Student: How does a small binder grip a surface where exposed backbone and charged side chains, both content in water, lie among patches of hydrocarbon? The target is a Rieske (2Fe-2S) protein from Gammaproteobacteria, and the binder is a 65-residue minibinder.

Target sequence: MNFYPLEVISRISEGYLKCFSVAGQDMLLVHSGGQTRLIPNRCPHDGSPLKKGRLTNGCIQCPKHKITFRLDNGEPLGGEAVADISPLARYELVEEGGKVGIWINSVS

Starting binder: QQQFSLTKLGDTYLPSRKDMKLLYSFHEAGMSKEQIIEELKRRGVKDAKVATRIAENFLNLVKLQ

Co-folded model of the target and the binder:
């Protein structure tokens, strides 16, 4: 079991968005509206990269089709128009030594 | 007994490395979600909603592995 550090906690503030490559996957560390989340760099709608998306009031908007997702639960906004779009996945974040990161189970 | 020591970042509560090891030990002992929630409360996580969120996030993590 290994801690994989991503960012120093004191550097994370409103509007933070940074892309990290972890275990061959691009992930975004985001902070908006009090919500700190680690999410895939892939819009659930069509797989478009989210790293150029817009963070506003605890939501992230995909830049391609402008679908907005809540960070607190991953749900898309828009009711029936987005009812068949999967929520954003999120990864569990862990703290160690003043840094936020993920807990990686080393398979080797 | 070891207490949980969560770090708050905005409205997000982050478990420490020690907290994660403790959660894994509960899971390895076969504890249910409800048992893990109660153990979180016993070990200093006073807010039941926070304890529930931590337990759910942890069990989702182990399910993906």

Tutor: It has to cover the hydrocarbon while giving buried polar groups partners to replace that water. Every structure and binding effect we discuss is a computational prediction, not a measurement. Each trial makes a mutation in the running best, initially the starting binder.

Student: Is p.Pro15Asp predicted to improve on the running best?

Tutor: No, it is a large step backward. Binder Pro15, in the loop after the second strand, forms a main-chain hydrogen bond with target Glu95. With aspartate, the binder cannot be placed reliably. Losing proline's rigidity or bringing an acid near Glu95 could be responsible, but both are inferences.

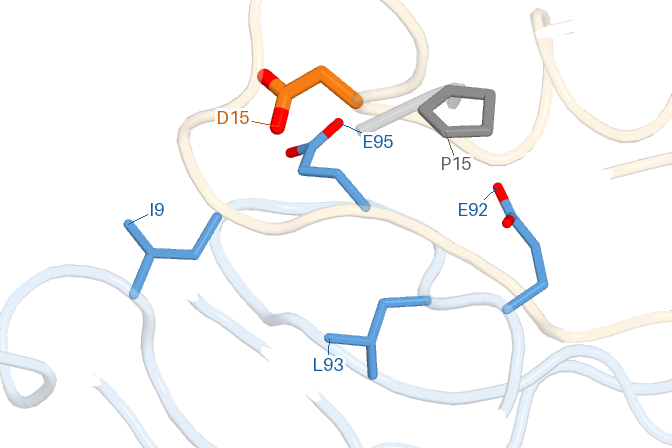
The p.Pro15Asp variant is laid onto the earlier pose near target Ile9, Glu92, Leu93 and Glu95, with the old side chain gray, the new one orange and target residues blue. The close-ups each come from a single predicted structure, whose polar contacts are dashed; some don't hold up in repeat predictions, and the text doesn't count them.

Student: Does p.Leu61Ile weaken the modelled interaction?

Tutor: No, it is essentially unaffected. Leucine in the binder's third helix rests against target Glu92, and so does isoleucine. Moving the branch point seems to matter little.

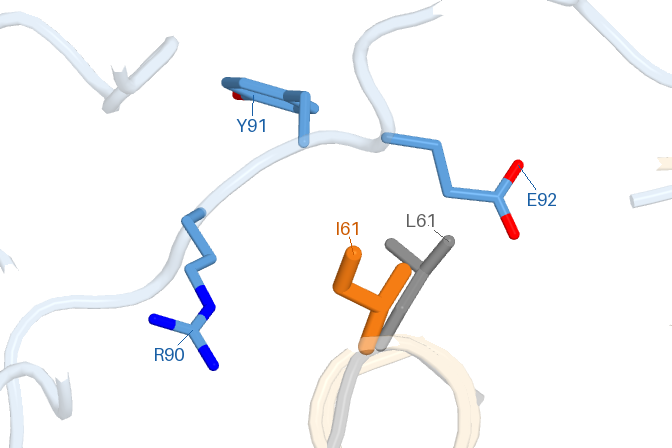
The p.Leu61Ile site is shown by target Arg90, Tyr91 and Glu92, with the old binder laid onto the new pose.

Student: Is p.Asn57Phe expected to reinforce the interaction?

Tutor: No, it is likely left as is. On that same helix, the ring takes over asparagine's contact with target Glu92, and binder Gln65 reaches target Asn105. A larger hydrophobic group may have little to gain beside an acid.

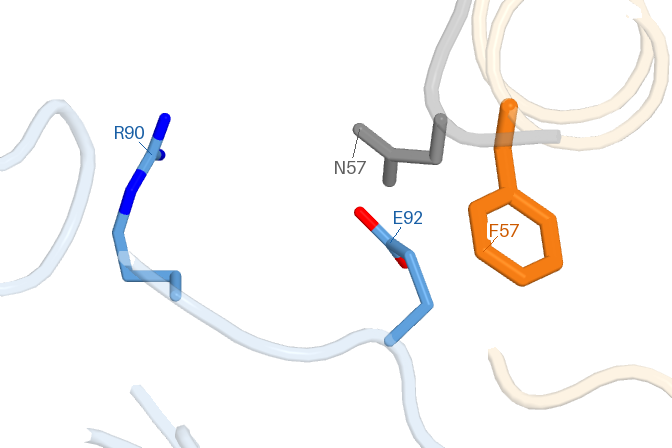
The p.Asn57Phe mutation is shown with target Arg90 and Glu92.

Student: Does p.Tyr24Leu make a stronger or a weaker predicted binder?

Tutor: Neither; it is equivalent. Tyr24, in the binder's first helix, touches target Met1. Leucine meets target Trp103 instead, while binder Arg17 loses contact with that ring, so the changes may cancel.

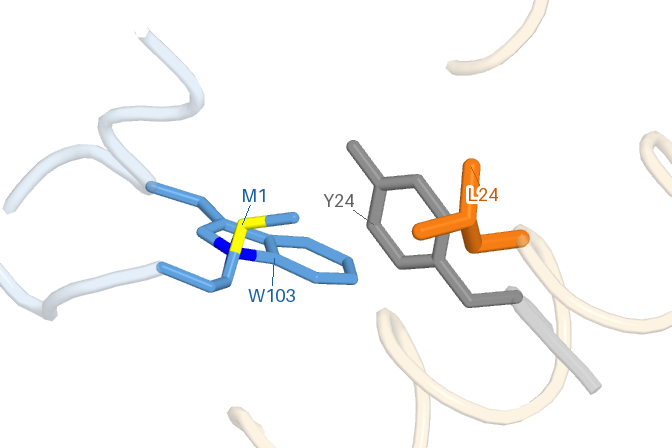
The p.Tyr24Leu mutation is shown with target Met1 and Trp103.

Student: Is p.Leu61Arg a predicted improvement?

Tutor: No, it is roughly equal. Arginine keeps leucine's contact with target Glu92, reaches target Trp103 and hydrogen-bonds to its backbone. The cost of restraining a long, well-hydrated side chain may offset those additions.

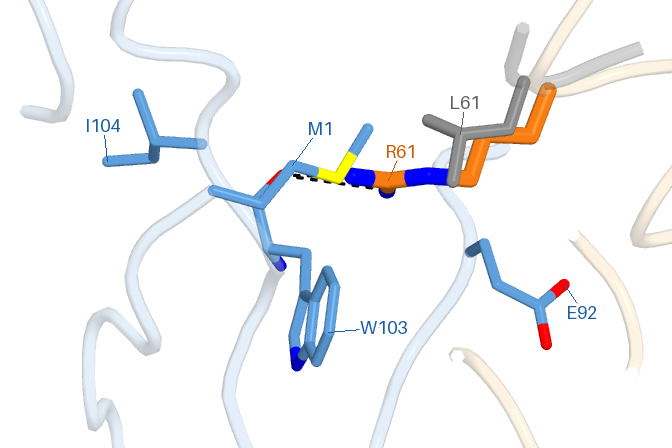
The p.Leu61Arg mutation is shown with target Met1, Glu92, Trp103 and Ile104.

Student: Does p.Arg17Phe weaken the computed interaction?

Tutor: Yes, it plainly does. Arg17, in the binder's first helix, lies against target Glu96 and Trp103, forms a salt bridge with Glu96 and bonds main chain to main chain with Glu95. The variant has no dependable placement. Phenylalanine might suit tryptophan, but it cannot pair with an acid, which may explain the loss.

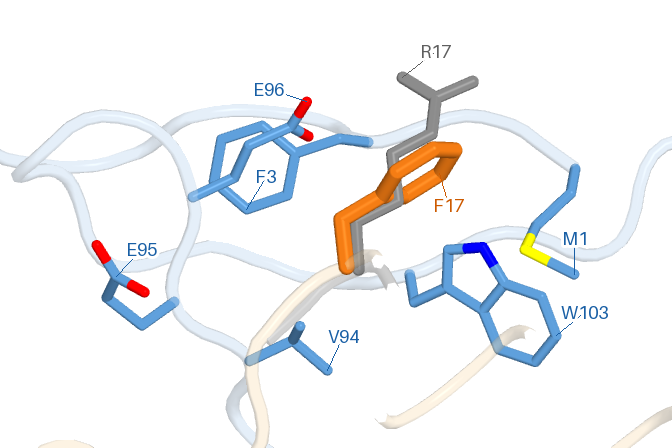
The p.Arg17Phe mutation is shown with target Met1, Phe3, Val94, Glu95, Glu96 and Trp103.

Student: Is p.Asp11His likely to reinforce the modelled interaction?

Tutor: No, it stays much the same. In the loop between the binder's strands, either residue touches target Gly34 and makes a main-chain hydrogen bond with it. That bond needs no particular side chain, which probably explains the tolerance.

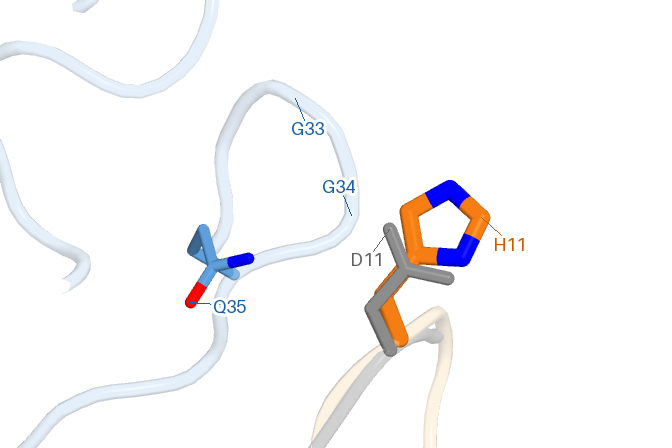
The p.Asp11His mutation is shown with target Gly33, Gly34 and Gln35.

Student: Is the p.Tyr24Ile variant predicted to bind more strongly or more weakly?

Tutor: Neither. Isoleucine preserves tyrosine's contact with target Met1, and binder Gln65 picks up target Asn105. Hydrocarbon without a ring or hydroxyl seems sufficient here.

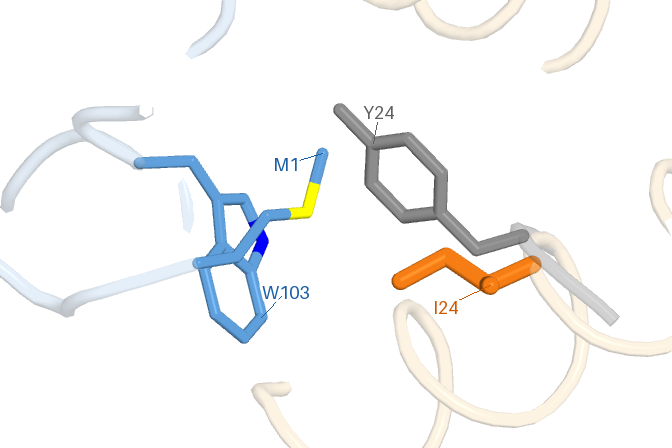
The p.Tyr24Ile mutation is shown with target Met1 and Trp103.

Student: Would p.Tyr24Val be a predicted step up from the running best?

Tutor: No, it is about level. Valine trades target Met1 for Trp103, while binder Arg17 leaves Trp103 for target Phe3. Position 24 apparently accepts hydrophobic side chains of several sizes.

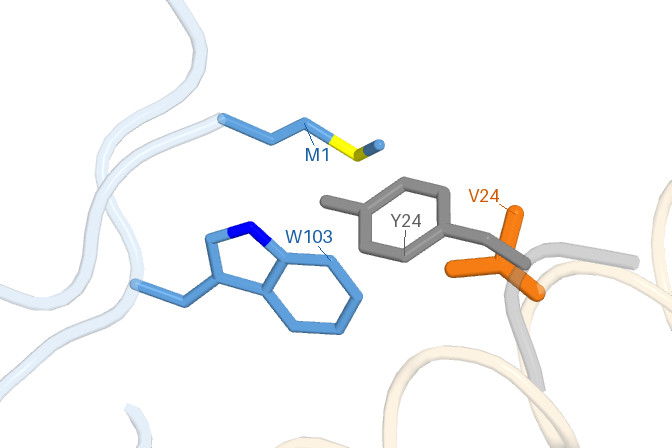
The p.Tyr24Val mutation is shown with target Met1 and Trp103.

Student: Does p.Asn57Arg loosen predicted binding?

Tutor: No, it is essentially unchanged. Asparagine's simple contact with target Glu92 becomes a salt bridge, and binder Thr12 gains a hydrogen bond to the backbone of target Gly34. However, the new arginine also approaches target Arg37, so repulsion may cancel the attraction.

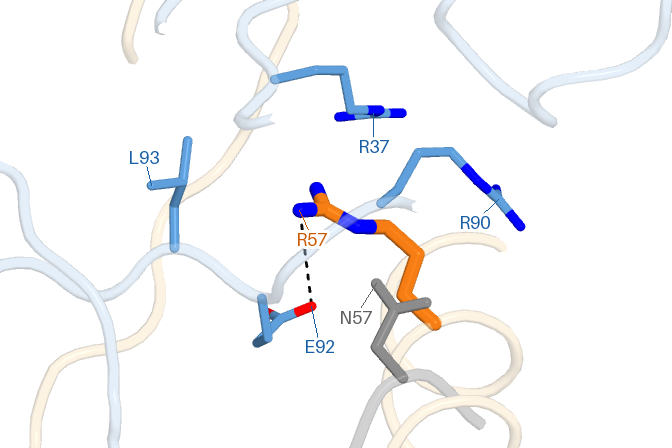
The p.Asn57Arg mutation is shown with target Arg37, Arg90, Glu92 and Leu93.

Student: Should we expect p.Leu61Phe to reinforce the interaction?

Tutor: No, it is likely unaltered. The side chain leaves target Glu92 for Met1 and Trp103. These seem natural neighbours for a ring, yet the exchange brings no computed advantage.

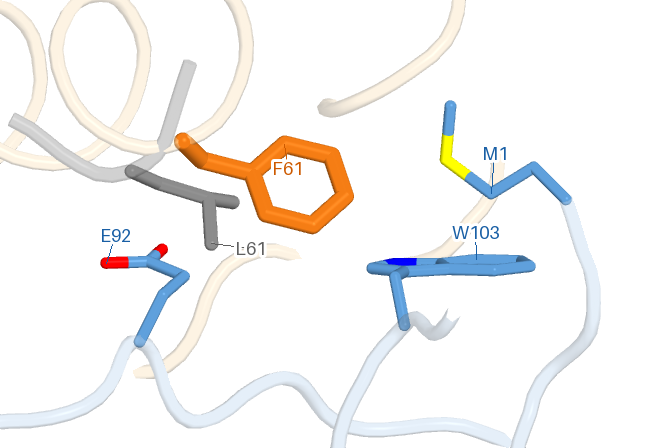
The p.Leu61Phe mutation is shown with target Met1, Glu92 and Trp103.

Student: Which describes p.Lys21Glu in the predictions, stronger or weaker?

Tutor: Plainly stronger. Lys21, in the binder's first helix, has no persistent target contact, whereas glutamate settles against target Trp103. That contact may help, as might replacing a positive charge one helical turn from binder Arg17. This variant becomes the running best.

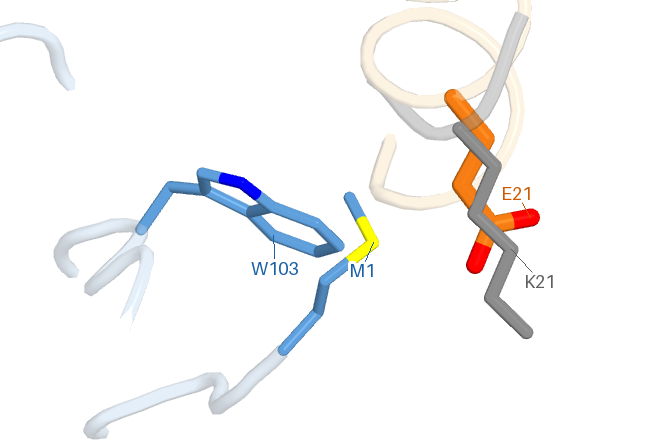
The p.Lys21Glu mutation is shown with target Met1 and Trp103.

Student: With Glu21 carried forward, is p.Leu61Asp a predicted improvement?

Tutor: No, it is roughly equal. Aspartate keeps leucine's contact with target Glu92 and adds a hydrogen bond to its backbone, while binder Gln65 bonds to the backbone of target Asn105. Since even an acid is accepted, position 61 seems undemanding in this arrangement.

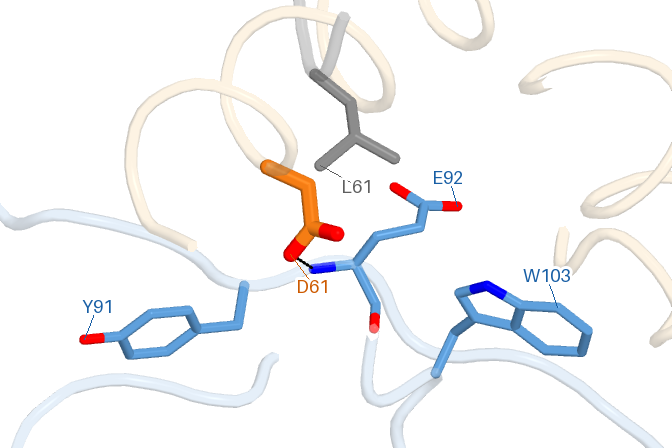
The p.Leu61Asp mutation is shown with target Tyr91, Glu92 and Trp103.

Student: Does p.Leu40Met weaken the modelled interaction?

Tutor: No, it tightens greatly, and this becomes the running best. Neither residue at this position in the binder's second helix makes steady contact with the target. Elsewhere, relative to the Glu21 design, binder Thr7 and Thr12 gain hydrogen bonds to target Glu95 and Arg37, respectively, and binder Pro15 replaces Leu14 against target Leu93. Binder Leu9 leaves target Ile12, and binder Arg17 loses its main-chain bond to Glu95. Flexible methionine may adjust the binder's internal packing, but the contacts do not establish a mechanism.

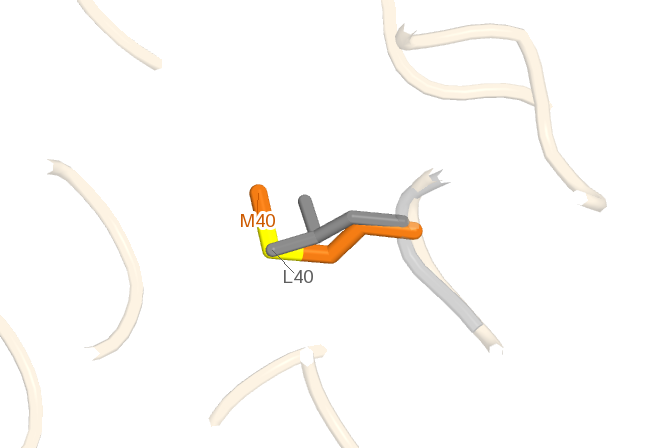
The p.Leu40Met site is shown with the old binder laid onto the new pose and no target residue close enough to draw.

Student: With Glu21 and Met40 in place, is p.Thr12Ala expected to reinforce the interaction?

Tutor: No, it is likely to be severely undermined. Thr12, on the binder's second strand, hydrogen-bonds to target Arg37 and the backbone of Gly34 and Thr36. Alanine merely grazes Arg37. Binder Leu9 also loses target Thr36, and binder Asp11 loses Gly34, although binder Leu64 gains target Gln25. Threonine's hydroxyl and strand-favoring shape probably secure this whole stretch.

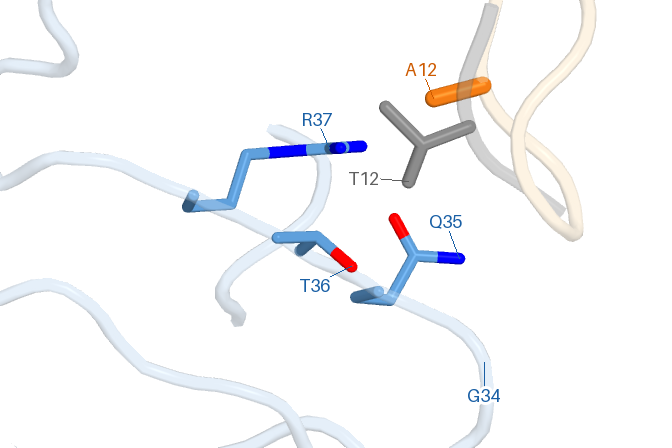
The p.Thr12Ala mutation is shown with target Gly34, Gln35, Thr36 and Arg37.

Student: Is p.Leu61His a stronger or a weaker binder by prediction?

Tutor: A much weaker one. In the running best, Leu61 now lies against target Ile104. Histidine instead touches target Tyr91, Glu92 and Ile102 and bonds to the backbone of Glu92 and Trp103. Binder Leu9, Leu14 and Arg17 recover their earlier contacts, but the bonds from binder Thr7 to target Glu95 and binder Thr12 to target Arg37 disappear. The tolerated substitutions at 61 all preceded Met40, so the position may have become more selective in the new arrangement.

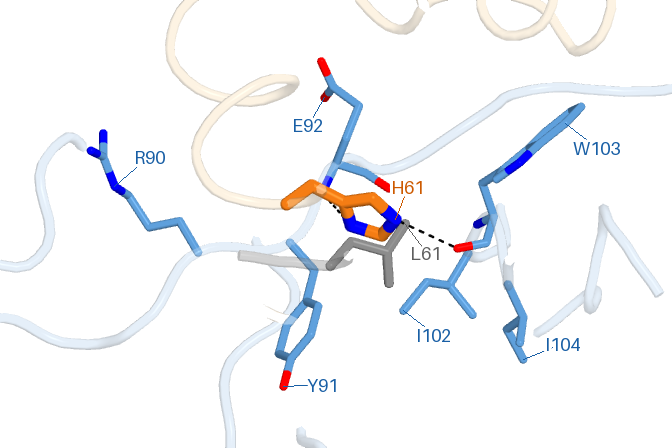
The p.Leu61His mutation is shown with target Arg90, Tyr91, Glu92, Ile102, Trp103 and Ile104.

Student: Is p.Asn60Arg predicted to better the running best?

Tutor: No, it is a major step backward. Asn60, in the binder's third helix, touches target Tyr91 and bonds to the backbone of Arg90. Arginine retains both and reaches target Ala89, but puts its positive charge near that of Arg90. Binder Thr12 also loses its bond to target Arg37. Repulsion is a plausible cause.

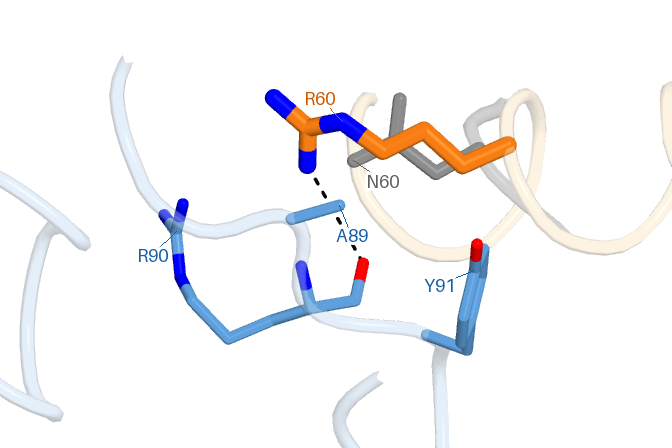
The p.Asn60Arg mutation is shown with target Ala89, Arg90 and Tyr91.

Student: Does p.Gln65Leu weaken computed binding?

Tutor: Yes, greatly. The binder's terminal glutamine rests on target Ile104 and bonds to the backbone of Asn105, while leucine touches Met1 instead. Binder Leu9 and Leu14 regain target Ile12 and Leu93, and Leu9 bonds to target Thr36, but binder Thr7 loses its bond to target Glu95 and binder Pro15 leaves target Glu92. The amide may help hold this end in position.

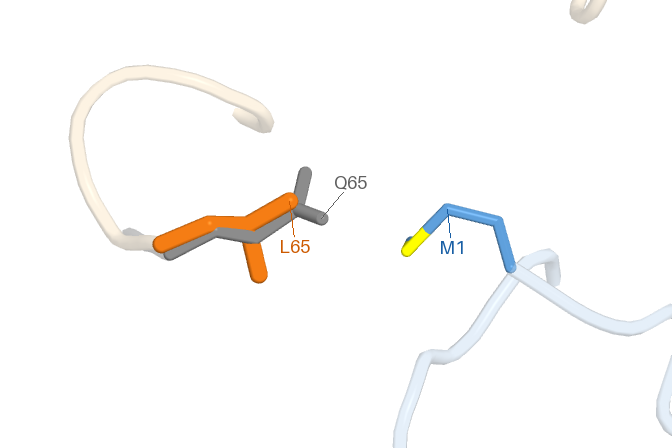
The p.Gln65Leu site is shown by target Met1, with the old binder laid onto the new pose.

Student: Is p.Asn57His likely to reinforce the predicted interaction?

Tutor: No, it is likely to be badly undermined. Binder Asn57 now fits against target Arg90, Tyr91 and Glu92, with a main-chain bond to Glu92. Histidine touches and hydrogen-bonds to Glu92 alone. Binder Leu9 and Arg17 recover earlier contacts, but the threonine bonds to target Glu95 and Arg37 are again lost. Phenylalanine and arginine were tolerated before this closer fit arose, so bulk may matter only now.

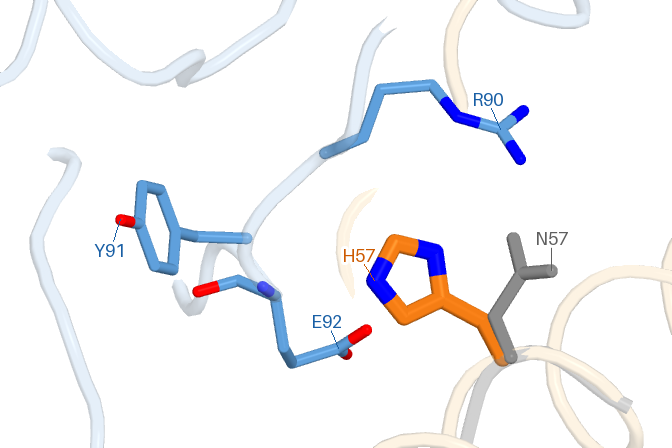
The p.Asn57His site is shown by target Arg90, Tyr91 and Glu92, with the old binder laid onto the new pose.

Student: Which design is best overall?

Tutor: The one carrying p.Lys21Glu and p.Leu40Met. It is predicted to bind far better than the starting binder, and its interface is modelled with confidence.

Final binder: QQQFSLTKLGDTYLPSRKDMELLYSFHEAGMSKEQIIEEMKRRGVKDAKVATRIAENFLNLVKLQ

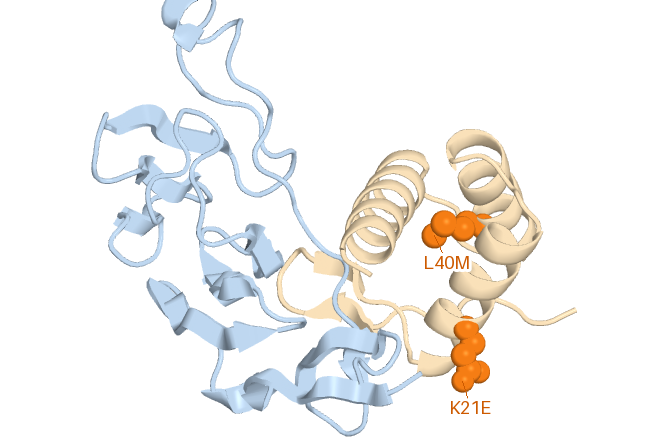
The whole final complex is shown with the target pale blue, the binder pale orange and the side chains that differ from the start as orange spheres.

Student: What does this target want from a binder?

Tutor: The predictions favor a hydrogen-bonding threonine at binder position 12, facing target Gly34, Thr36 and Arg37. Beside the target's Glu95 and Glu96, they favor proline at 15 and arginine at 17. Glutamate at 21 joins binder Met20 and Tyr24 around target Trp103, while methionine at 40 appears to help indirectly.

Along the third helix and tail, they favor compact amides at 57 and 60 against target Arg90 to Glu92, leucine at 61 against Ile104, and glutamine at 65 reaching the backbone of Asn105. Positions 11 and 24 look more forgiving, though they were varied only in the starting binder.

They argue against an acid at 15, an aromatic replacement for Arg17, a positive charge at 60, removing the polar groups at 12 or 65, and histidine at 57 or 61. Extra contacts alone do not ensure a predicted gain, and a position that is tolerant in one design may be demanding once the interface shifts.